Mutants of a minibinder against a RelE/ParE family toxin

The target is a type II toxin-antitoxin system RelE/ParE family toxin from Actinomycetes.

Target sequence: MSWAVRYAPRAAKALRKLDKPVARRVTDAMHRLAEREDPASACKALSGPLVGMWRLRVGDYRVIMDIRRSELIIIALDVGHRSTAYDD

Starting binder: GSEEYRRLAEKAYELIKKLYRKLSKEGKKEFIELLDAMADKGYKEAVKLYKNSKDKYLREIVEILKKVPKEFYLNMGFRLLRLVVELEQ

Predicted structure:
Amino acid sequence: MSWAVRYAPRAAKALRKLDKPVARRVTDAMHRLAEREDPASACKALSGPLVGMWRLRVGDYRVIMDIRRSELIIIALDVGHRSTAYDD
Amino acid sequence: GSEEYRRLAEKAYELIKKLYRKLSKEGKKEFIELLDAMADKGYKEAVKLYKNSKDKYLREIVEILKKVPKEFYLNMGFRLLRLVVELEQ
């Protein structure tokens, strides 16, 4: 079973600003995540104001995402350096 | 209390969803720019930057965003990013 990966405008913009090898590492990690039977099991469930969303760590970067099981879609919402408010 | 604020934020989201569908092509572009500004410049500054948009539905969205309780700013920003993907794909 394979999940689709989609990037919200902000996440896509963030990836375009990264050096190519770094952006490739992030997108490769997202593709590997999408090949799992349950992508959420490899992610951290967020809490507080971000409850219902998930975080994947990729080196020094974090991907904030929504994981929609009924549609088999992972939506990357933002990509940021670990020094952002997304890191706990 | 906090549950009442959560209900206010949910109501705001549903109203914005309806208004998003009515935005012009230019209004949708501005909406995406507003969401970027929320993350980069802060919620209140972003709302201020787009209060005089030529798209009347975006102006209505801005007025609704002004009423969202502060503790829901981050959640609202991410929910609206998700909304753009849902409705444009």

All structures and changes in binding described here come from computation, not measurement.

The first mutant is F78V/E86K. In binder helix 5, F78 lies against target L50, M53, I64, L77, D78 and Y86, while E86 forms a salt bridge with target R68, near D66. Predicted binding is far weaker, and no reliable pose emerges. Lost hydrophobic bulk and the charge reversal beside R68 could both contribute.

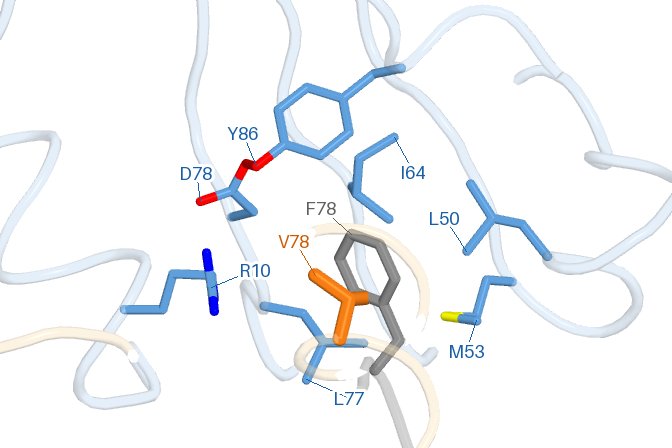
F78V, with the old side chain gray, the new one orange, and target residues including L50, M53 and L77 blue. These views use one predicted model apiece and draw its polar contacts as dashes; the text goes by what most predictions agree on, which may be fewer bonds.

L74F/F78Y alters the same phenylalanine and a leucine resting on target P49 and L50. The pair is expected to reduce affinity. Y78 keeps the ring's contacts and adds hydrogen bonds to target D78 and Y86, but F74 only grazes the surface. The new bonds may not repay the looser packing and the cost of desolvating a hydroxyl.

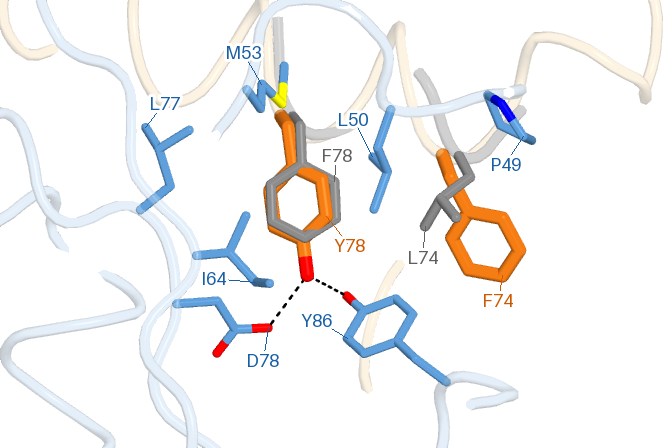
L74F/F78Y with target P49, L50, D78 and Y86.

L74A/F78K puts alanine and lysine in place of those two residues, which both contact target L50. This mutant is predicted to bind far more weakly than the starting design. It cannot be placed with confidence, plausibly because it removes packing while bringing a charge to a largely hydrophobic patch.

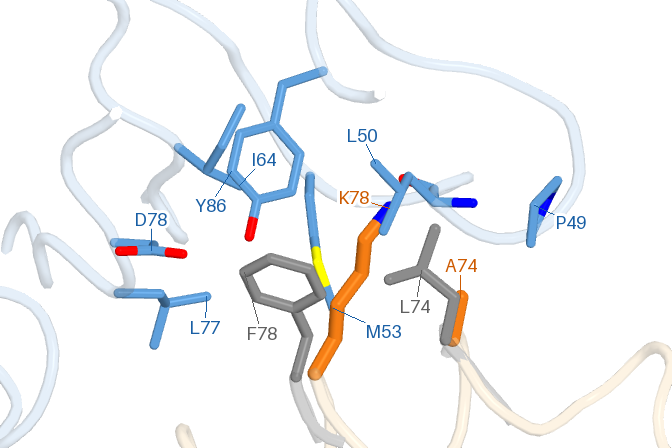
L74A/F78K laid onto the earlier design's pose, with target P49, L50, M53 and I64.

L81E replaces a helix 5 leucine that leans on target R10. Predicted binding is stronger, and this becomes the incumbent. E81 contacts target P9 and R10 and hydrogen-bonds to the R10 backbone, a likely source of the gain. Elsewhere, binder F78 gains contact with R10, D36 and D40 lose their salt bridges to it, D40 pairs with target K13, and I32 leaves P9.

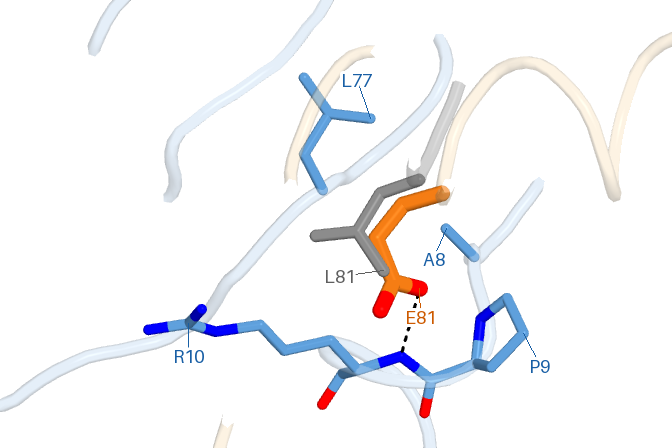
L81E with target A8, P9, R10 and L77.

E81F exchanges that glutamate, at target P9 and R10, for an aromatic ring. The mutant is far inferior by the score and has no dependable pose. Phenylalanine cannot supply the side-chain hydrogen bond and may crowd the target backbone.

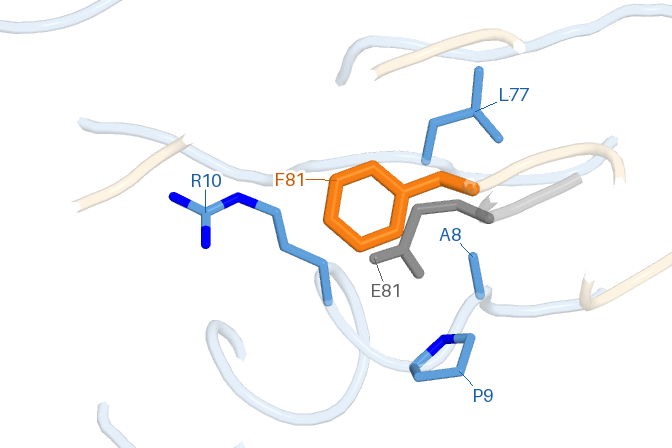
E81F with target A8, P9, R10 and L77.

L74G/N75H changes the leucine on target L50 and the asparagine that hydrogen-bonds to the backbone of target P49. Together they are expected to reduce affinity greatly. H75 preserves the bond and reaches target M53, whereas G74 scarcely meets L50. Lost packing and glycine's poor helix propensity are plausible causes, though the histidine may share responsibility.

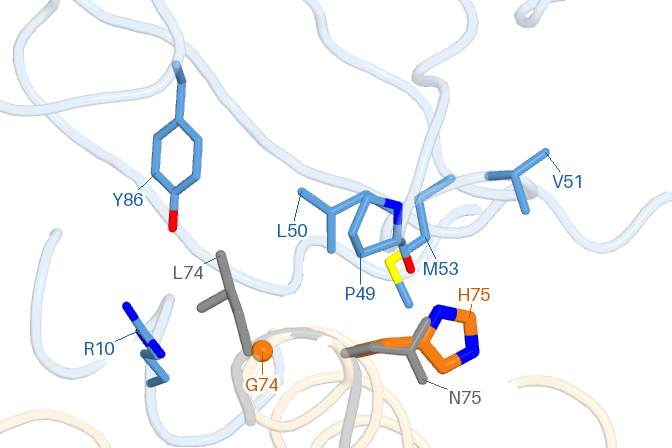
L74G/N75H with target P49, L50, V51 and M53.

A39G/V85L involves two helices: A39 in helix 2 touches target R10, and V85 in helix 5 sits against target R6, A8 and I75. Predicted binding is much weaker. G39 makes no lasting contact and L85 loses A8. Binder Q89 gains a hydrogen bond to target R6, but R82 and V84 lose their packing against target D66 and P9, respectively. The larger leucine may displace its helix while glycine loosens the other.

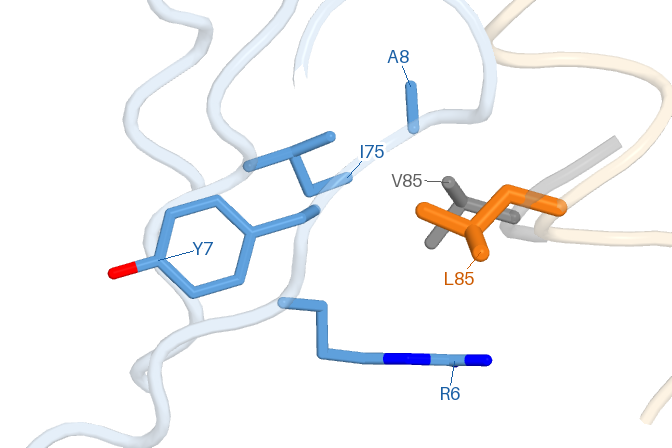
V85L with target R6, Y7, A8 and I75.

E81G/Q89R removes the side chain bonded to target R10 and replaces the terminal glutamine, which brushes target R6. The result is inferior to the incumbent by the score. G81 only skims target A8 and P9, binder V84 loses P9, and R89 brings a positive charge close to target R6. Both the missing hydrogen bond and repulsion probably count against it.

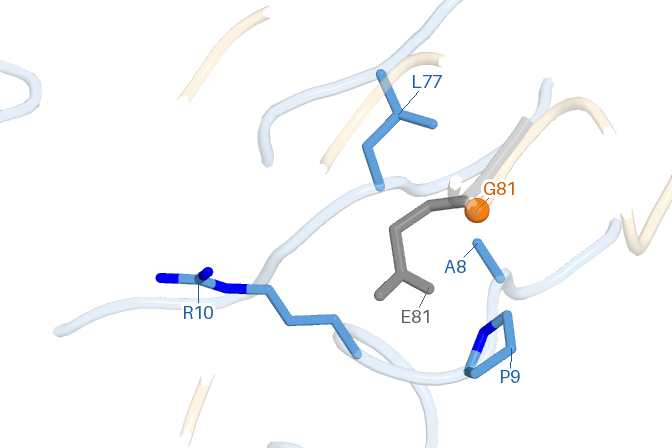
E81G with target A8, P9 and R10.

E81D shortens the acid that reaches the target R10 backbone by one methylene. It is predicted to bind much more weakly. D81 still touches P9 and forms a salt bridge with R10, but the backbone hydrogen bond is gone. Since charge is conserved, glutamate's advantage seems to lie in its reach and geometry.

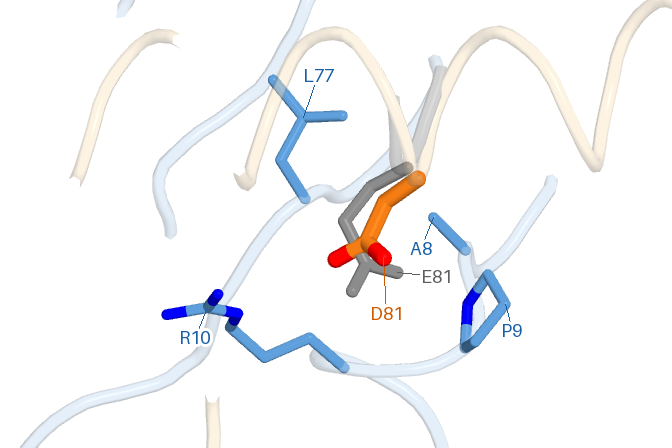
E81D with target A8, P9, R10 and L77.

N75M/R82H replaces the asparagine bonded to target P49 and the arginine paired with target D66. Predicted binding is far weaker. M75 makes only glancing contact with P49. H82 hydrogen-bonds to target D66 and R68 and touches I75, but the D66 salt bridge disappears, as does that between binder E86 and R68. The new contacts apparently cannot make up for the lost ion pairs and backbone bond.

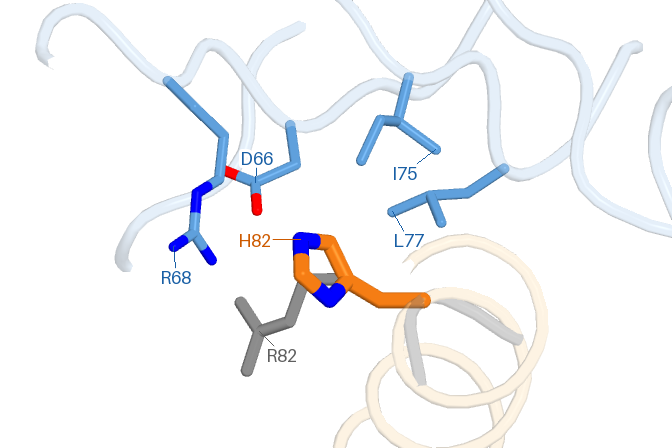
R82H with target D66, R68, I75 and L77.

A39D/E81D puts aspartate at two positions that contact target R10. This is expected to reduce affinity sharply, and the pose is uncertain. E81D is already unfavorable alone, and another acid near the arginine does not rescue it.

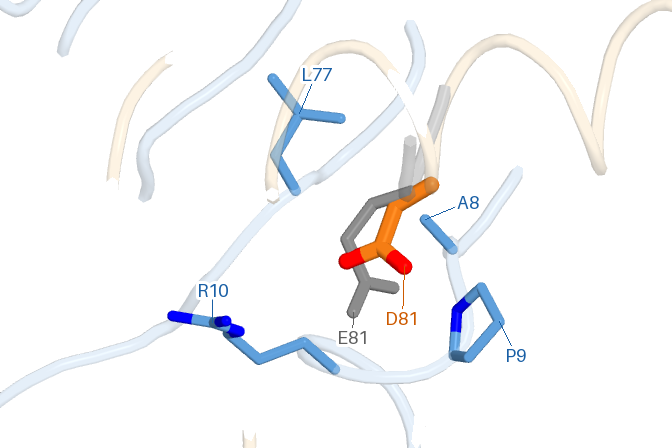
The E81D replacement with target A8, P9 and R10.

L74I swaps the leucine on target L50 for its beta-branched isomer. Predicted binding is essentially unchanged, so the incumbent keeps L74. I74 rests on target P49 instead, while binder N75 loses its packing there and F78 loses target I64. This position appears to tolerate another aliphatic side chain of the same size.

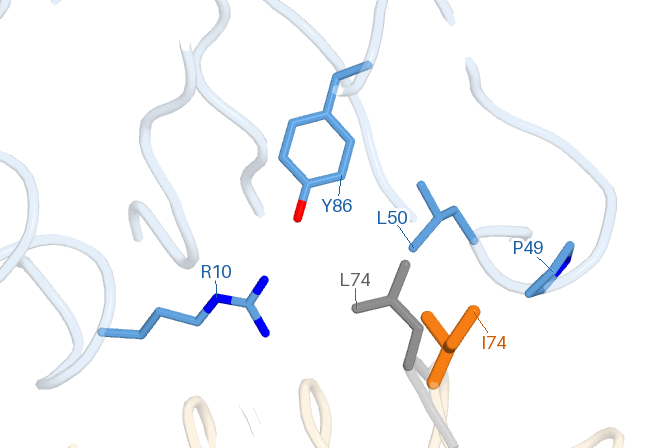
L74I with target P49, L50 and Y86.

E81V/V84W changes two residues that contact target P9, with E81 also bonded to R10. By the score, the mutant is far inferior, and it yields no convincing pose. Valine cannot reproduce the glutamate's bond, and tryptophan may be too large beside the proline.

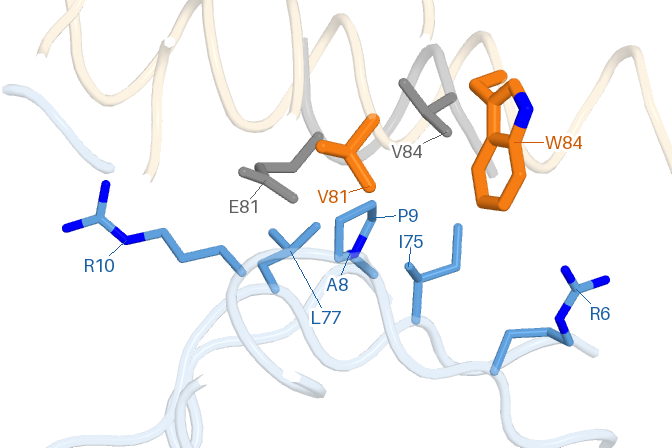
E81V/V84W with target A8, P9, R10 and I75.

F78Y/E81I adds a hydroxyl to the ring lying against target M53 and L77 and replaces the glutamate at target R10. The mutant is predicted to bind far more weakly. There is no trustworthy pose to inspect, but the result fits the other substitutions for E81, none of which is favorable. The tyrosine's share is unresolved.

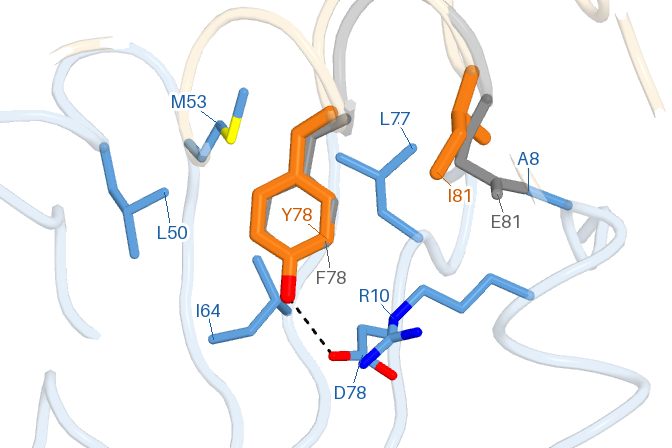
F78Y/E81I with target R10, L50, M53 and L77.

F78L/V84I replaces the phenylalanine spanning the target's hydrophobic patch and the valine on target P9. The pair is expected to enhance affinity and becomes the incumbent, retaining E81. L78 touches only target R10, M53 and L77, and I84 stays on P9. Binder D36 and E81 lose packing against target K13 and P9, respectively. These sparser contacts do not explain the gain, and neither replacement can be credited alone.

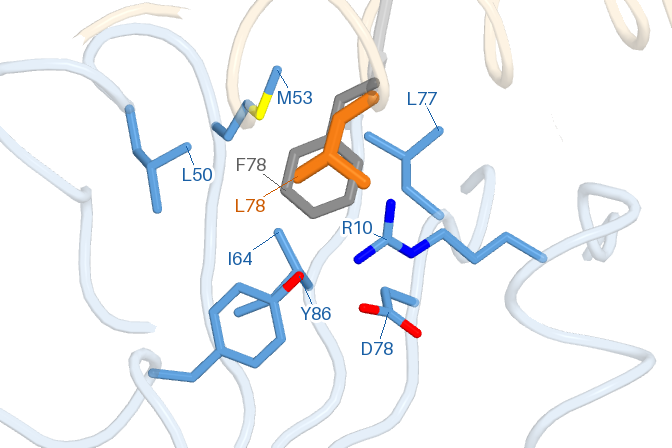
F78L with target R10, L50, M53, I64 and L77.

Y5K/G77R changes positions in binder helices 1 and 5, neither in steady contact with the target. This mutant is predicted to bind more tightly, and both replacements are kept. K5 still makes no persistent contact, while R77 forms a salt bridge with target D78 despite lying near target R10. Binder I32 returns to target P9, and D36 regains its R10 salt bridge and K13 packing. Binder L78 leaves R10, and the binder's own R6 leaves target V51. The new ion pair and the removal of a helical glycine are plausible explanations, although K5 may contribute.

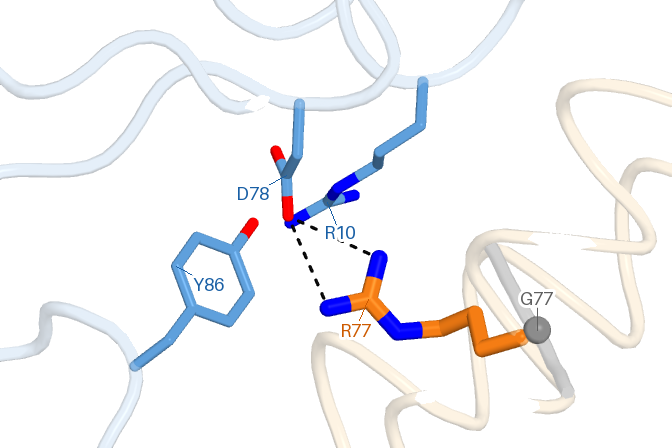
G77R with target R10, D78 and Y86.

The best design overall is Y5K/G77R/F78L/L81E/V84I. Its interface is confidently modelled, and it is predicted to bind far more tightly than the starting design.

Final binder: GSEEKRRLAEKAYELIKKLYRKLSKEGKKEFIELLDAMADKGYKEAVKLYKNSKDKYLREIVEILKKVPKEFYLNMRLRLERLIVELEQ

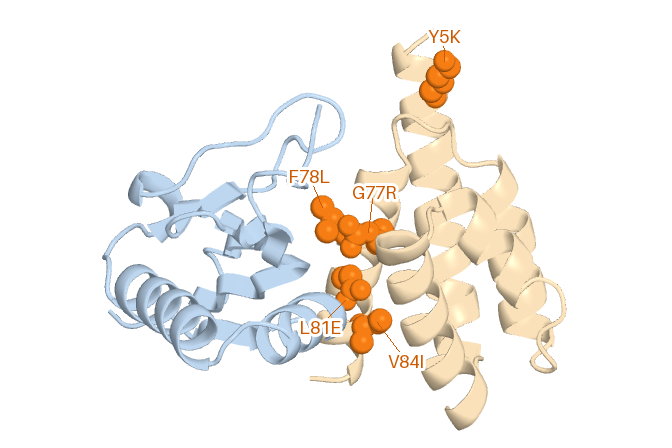
The whole final complex, with the target pale blue, the binder pale orange, and side chains that differ from the start as orange spheres.

The predictions favor an interface carried by binder helix 5, with moderately sized aliphatic side chains: leucine or isoleucine at 74 by target P49 and L50, L78 on target M53 and L77 together with I84 on target P9, and V85 against target R6, A8 and I75. The clearest single preference is glutamate at 81, apparently because it reaches the target R10 backbone.

Around this core, the favored design bonds N75 to the target P49 backbone and pairs binder R77, R82 and E86 with target D78, D66 and R68, respectively. Helix 2 adds I32 on target P9, A39 on target R10, and the acids D36 and D40 facing the target's basic R10 and K13 patch.

The predictions argue against shortening E81 or making it hydrophobic. With less certainty, because the evidence comes from paired replacements, they also disfavor valine, lysine or tyrosine at 78, tiny or aromatic residues at 74, glycine at 39, tryptophan at 84, leucine at 85, arginine at 89, and giving up the polar contacts of N75 and R82.